The binder covered a face of a thioredoxin-like fold domain-containing protein from Acidihalobacter, where arginine-bearing helices met a strand and loops carrying aspartates and leucines. A structure prediction model supplied every structure and binding outcome described here, and none was measured.

Target sequence: MSLRGYRYWLAVVAALSLLAGSAHAGGLPEAHDLAAVAASAGSRPILIEIAQDGCPYCEAVREDFLEPMIISGDYRERVVMLQLHKDSPLKIRDFDGRWIEPARFAARYHVALTPTIVLLAPDGTLLTPPLVGLTSPDFYGAFLDEAIDRAGERLRTRLTDAAPRHALRPRVGG

Starting binder, a 114-residue nanobody: DVQLQESGGGLVQAGGSLRLSCAASGSISSFVSLGWWRQAPGKEREFVARIFSDGITSLADSVKGRFTISIDSAENTLALQMNRLKPEDTAVYYCFAADYDEYWGQGTQVTVSS

Residues were numbered sequentially along each chain, without an antibody scheme. Each mutant was built on the best design so far, called the template, and compared with it.

The first mutant changed binder aspartate 54 to tryptophan and tyrosine 100 to phenylalanine. Asp54, in CDR2, had formed salt bridges with target Arg104 and Arg108. Tyr100, in CDR3, had rested on target Leu126, Thr128 and Pro129, its backbone hydrogen-bonded to Arg154. Predicted binding was severely impaired. No reliable placement emerged; the lost charge was a plausible cause, though the substitutions could not be separated.

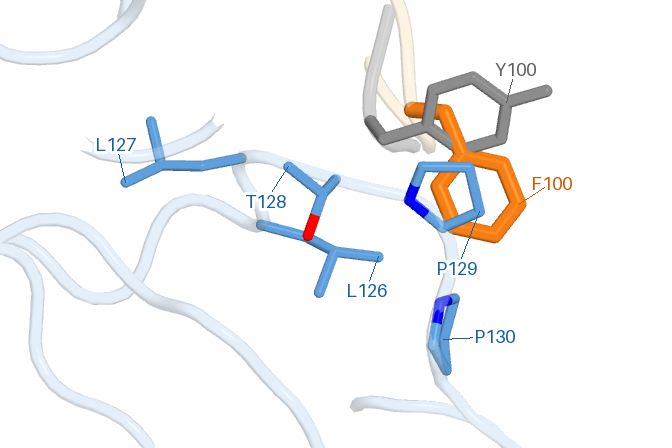
Tyrosine 100 to phenylalanine, overlaid on the template's pose near target Leu126, Thr128 and Pro129, with the old side chain gray, the new one orange and target residues blue. In every panel, a dashed line is a polar contact in that particular model; the text counts only contacts that most of the models share.

In CDR2, phenylalanine 52 to arginine was paired with threonine 57 to glycine. Phe52 had lain against target Arg108 and Gly124, and the Thr57 backbone had bonded to target Arg98. This mutant was expected to bind far less tightly. Arg52 gained a salt bridge to target Asp96 but sat near the like-charged Arg108, while Gly57 made no lasting contact. The binder shifted, losing salt bridges from its Arg50 to Asp123 and its Asp54 to Arg104. Repulsion or a looser backbone may have contributed.

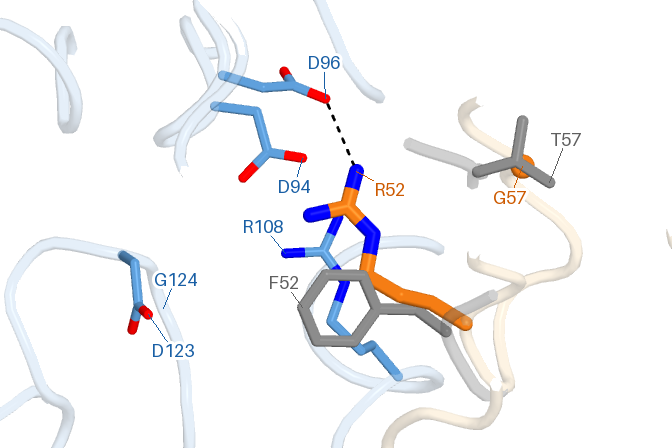
Phenylalanine 52 to arginine and threonine 57 to glycine, with target Asp96, Arg108 and Asp123.

Phenylalanine 31 to glycine, in CDR1, came with serine 53 to glutamate, in CDR2. The Phe31 backbone had bonded to target His110, and Ser53 to the backbone of target Arg108. The modelled binder held on much more loosely and had no dependable position. Glycine may have relaxed CDR1, or glutamate may have been too long for the serine's place.

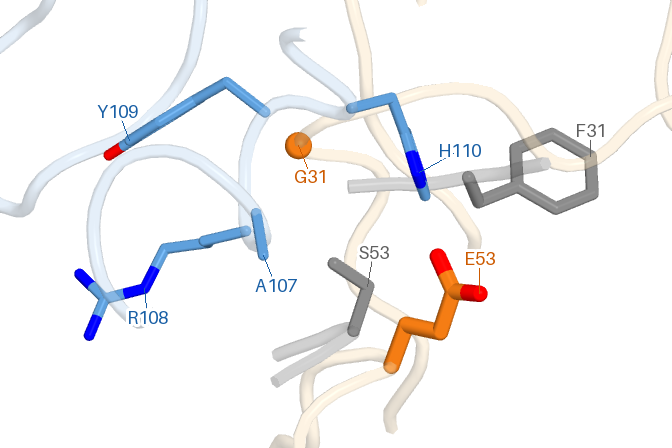
Phenylalanine 31 to glycine and serine 53 to glutamate, overlaid on the template's pose near target Arg108 and His110.

Serine 29 to glycine altered a CDR1 residue whose backbone had bonded to target His110. Predicted binding stayed about level, and the template was retained. Gly29 only grazed His110, suggesting that this bond mattered little.

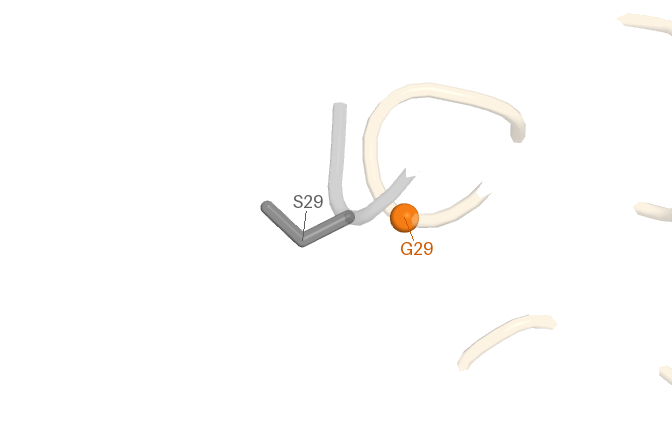
Serine 29 to glycine, with no target residue near enough to draw.

Threonine 57 to glutamine and tyrosine 100 to isoleucine altered the backbone partner of target Arg98 and the ring lying on target Leu126, Thr128 and Pro129. A large impairment was predicted, with no trustworthy pose. Isoleucine might have covered that patch poorly, but glutamine could also have been responsible.

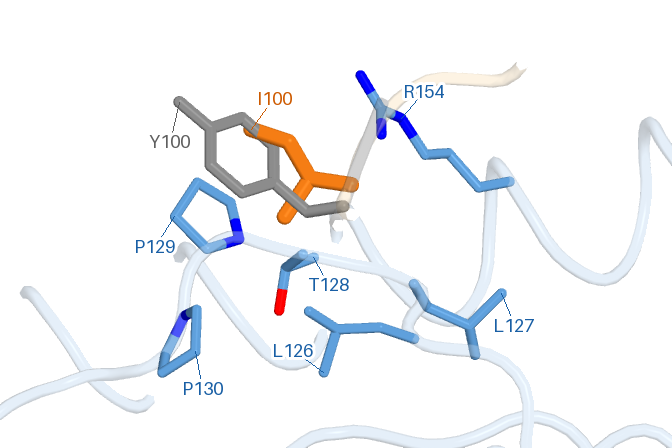
Tyrosine 100 to isoleucine, with target Leu126, Thr128, Pro129 and Arg154.

Phenylalanine 52 to tyrosine and aspartate 54 to alanine changed two binder residues that had both touched target Arg108. The mutant was computed to bind much less tightly, and its placement was uncertain. Alanine could not form salt bridges, a likely cost, while the added hydroxyl's effect remained unknown.

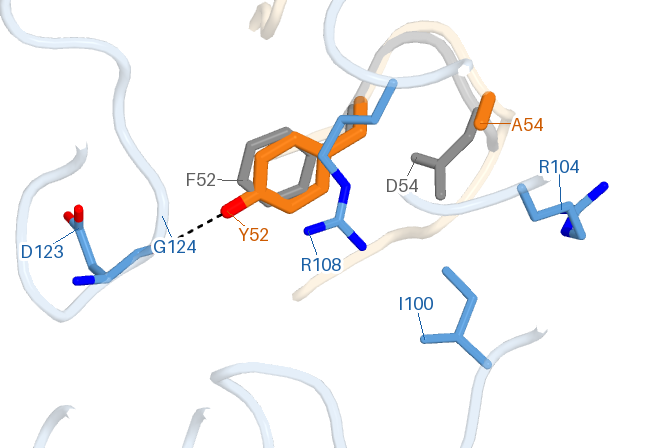
Phenylalanine 52 to tyrosine and aspartate 54 to alanine, with target Arg104, Arg108 and Gly124.

Isoleucine 56 to threonine replaced a CDR2 side chain that had leaned on target Arg98 and Arg104. The binder was predicted to hold on more tightly, and this mutant became the template. Thr56 hydrogen-bonded to target Arg108. A small hydroxyl-bearing residue probably suited these charged surroundings better than a hydrocarbon.

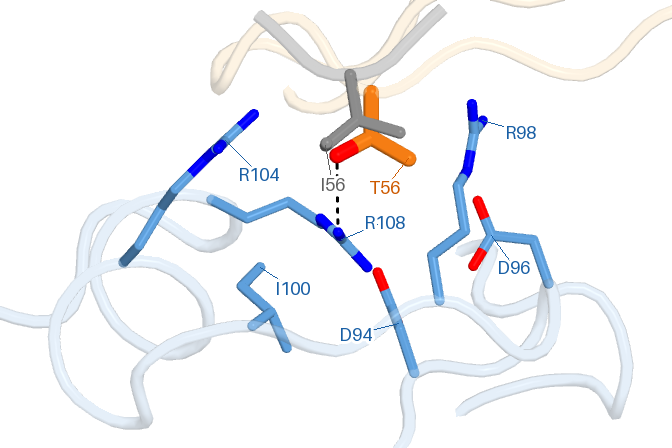
Isoleucine 56 to threonine, with target Arg98, Arg104 and Arg108.

Aspartate 54 to tyrosine, alone, put a ring in place of the acid that had paired with target Arg104 and Arg108. Predicted binding fell steeply. Tyr54 kept the backbone bond to Arg104 and lay against Ala107 and Arg108, but the salt bridges vanished, as did binder Ser53's bond to the Arg108 backbone. Packing apparently could not replace charge pairing.

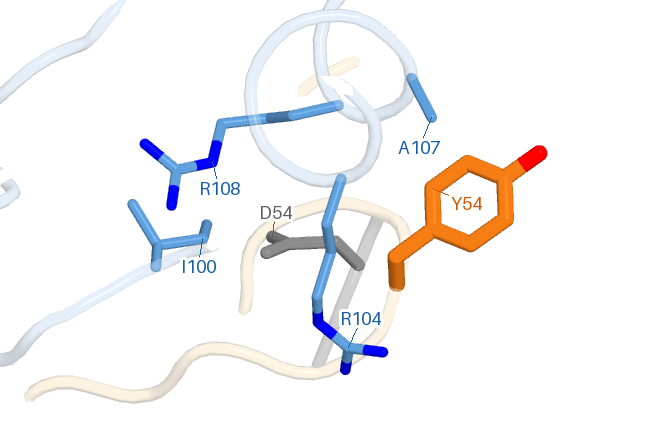
Aspartate 54 to tyrosine, with target Arg104, Ala107 and Arg108.

Aspartate 54 to serine set a small, neutral side chain by the same two target arginines. A major impairment followed in the prediction, and no convincing pose was found. Since serine added no bulk, the missing negative charge was the likeliest explanation.

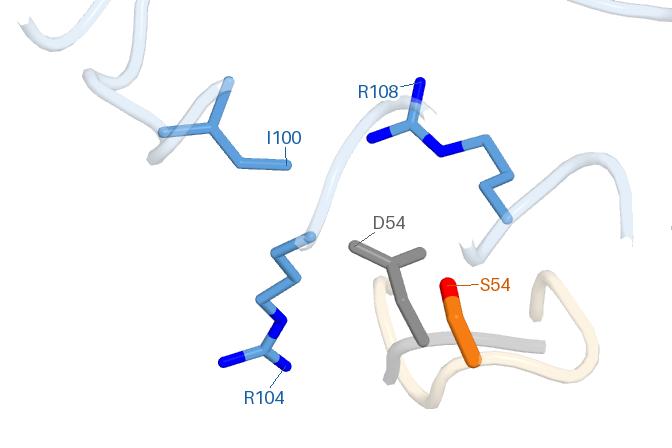
Aspartate 54 to serine, with target Ile100, Arg104 and Arg108.

Valine 32 to isoleucine enlarged a CDR1 residue that had rested on target Tyr109, while aspartate 54 to tyrosine again removed the arginines' partner. Far weaker binding was expected, and the binder could not be reliably placed. Tyr54 alone had already been costly, so little could be learned about Ile32.

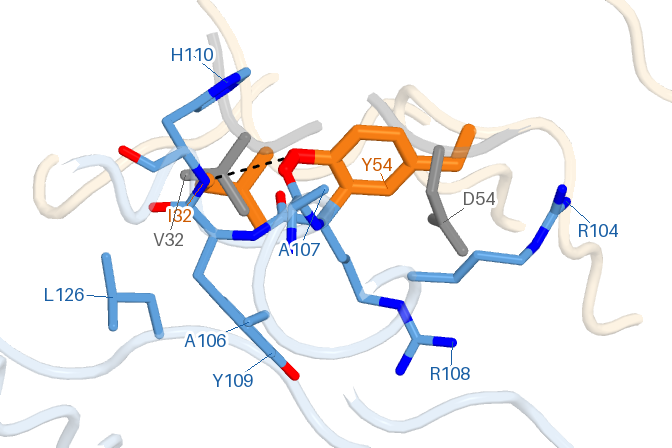
Valine 32 to isoleucine and aspartate 54 to tyrosine, with target Arg104, Arg108 and Tyr109.

In CDR3, aspartate 99 to tryptophan accompanied tyrosine 100 to arginine. Asp99 had only brushed target Leu126, whereas Tyr100 had covered it along with Thr128 and Pro129. The modelled hold was much looser, with no credible arrangement. Tryptophan's bulk or a positive charge near target Arg154 might have interfered.

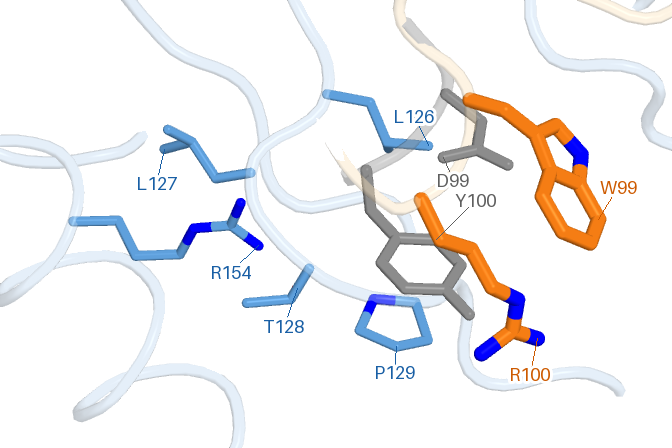
Aspartate 99 to tryptophan and tyrosine 100 to arginine, overlaid on the template's pose near target Leu126, Pro129 and Arg154.

Threonine 56 to tyrosine enlarged the binder residue that had hydrogen-bonded to target Arg108. Computed binding dropped sharply. Tyr56 bonded to target Asp96 and pressed against Arg98 and Arg108. Elsewhere, binder Asp54 lost its packing against Arg104, and binder Arg50 gained a bond to Thr125 but approached the like-charged Arg158. The ring may have disturbed neighboring interactions worth more than those it added.

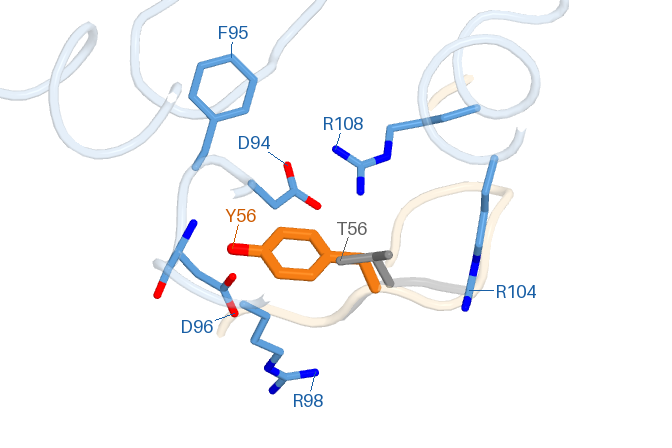
Threonine 56 to tyrosine, with target Asp96, Arg98, Arg104 and Arg108.

Aspartate 54 to tryptophan, now without a partner substitution, removed the salt-bridging acid beside target Arg104 and Arg108. Predicted binding was heavily impaired, and the pose was unresolved. As with serine and tyrosine, losing the charge seemed the common cause.

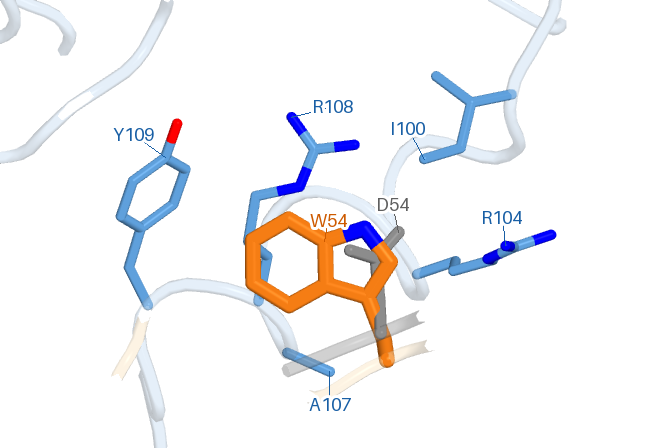
Aspartate 54 to tryptophan, overlaid on the template's pose near target Arg104, Ala107 and Arg108.

Phenylalanine 52 to proline was combined with aspartate 54 to serine. In this template Phe52 had touched target Arg108, Gly124 and Thr125, next to Asp54's salt bridges. The mutant was expected to bind far less tightly and lacked a dependable pose. Ser54 alone could have accounted for that, although proline might also have distorted CDR2.

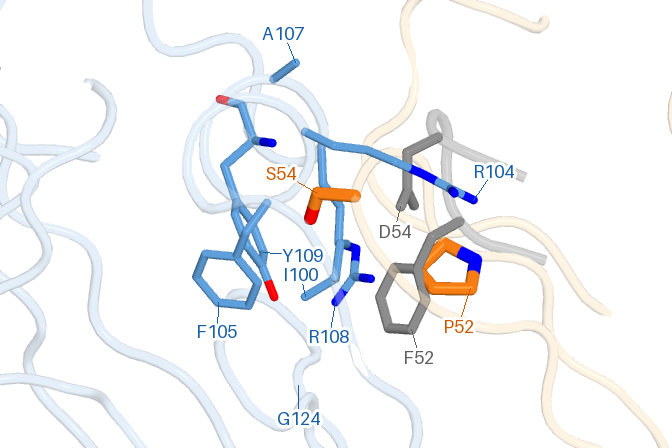
Phenylalanine 52 to proline and aspartate 54 to serine, overlaid on the template's pose near target Arg104, Arg108 and Gly124.

Threonine 57 to isoleucine came with serine 58 to asparagine, both in CDR2. The Thr57 backbone had bonded to target Arg98, and Ser58 had made no consistent contact. The binder was predicted to hold on more tightly, and both substitutions were kept. Ile57 preserved the backbone bond, and Asn58 hydrogen-bonded to target Asp96. Asparagine's longer reach may have helped, as may isoleucine's threonine-like branching, but neither was tested alone.

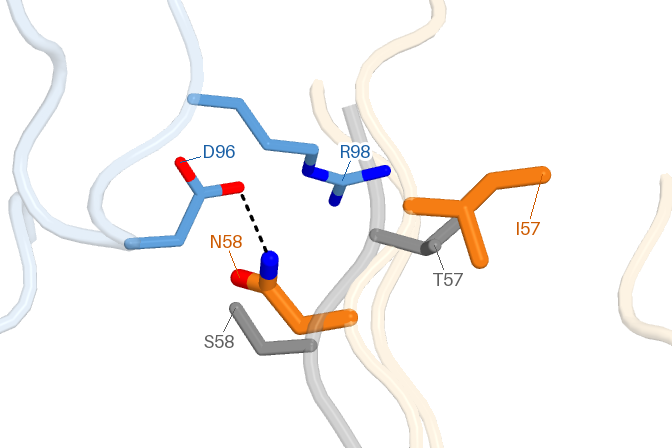
Threonine 57 to isoleucine and serine 58 to asparagine, with target Asp96 and Arg98.

The best design overall carried Thr56, Ile57 and Asn58. Its predicted binding was far better than the starting nanobody's, and its interface was modelled with confidence.

Final sequence: DVQLQESGGGLVQAGGSLRLSCAASGSISSFVSLGWWRQAPGKEREFVARIFSDGTINLADSVKGRFTISIDSAENTLALQMNRLKPEDTAVYYCFAADYDEYWGQGTQVTVSS

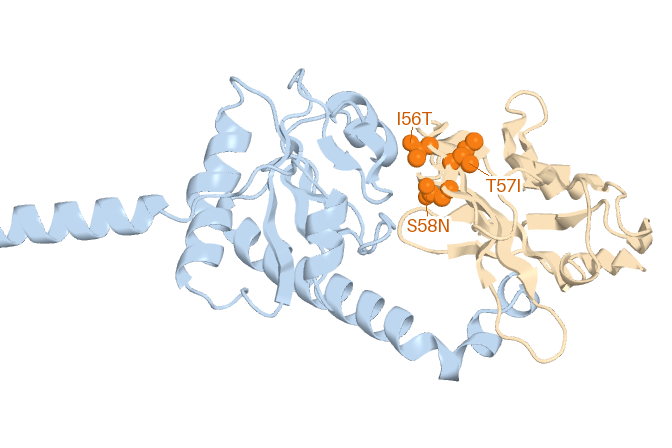
The final complex, with the target pale blue, the binder pale orange and the side chains that differ from the start as orange spheres.

The predictions most clearly favored an aspartate at binder position 54, facing target Arg104 and Arg108. They also favored a small polar residue at 56, where threonine bonded to both arginines in the final model, and the Ile57–Asn58 pair against target Arg98 and Asp96.

The remaining interface rested on weaker evidence, since these positions were changed only in pairs or not at all. The favored design kept the binder's aromatic Phe52 against Arg108 and Gly124, and its Tyr100 over Leu126, Thr128 and Pro129. Its small Ser53 bonded to the Arg108 backbone, Val32 met Tyr109, and the backbone at 30 and 31 held His110. Binder Arg50 and Asp101 paired with target Asp123 and Arg154, respectively, while framework Arg45 and Tyr94 reached target Leu168 and Pro170.

The predictions argued against neutral replacements at 54, whether small or aromatic, against a bulky ring at 56 and, more tentatively, against adding positive charge beside the target's arginines.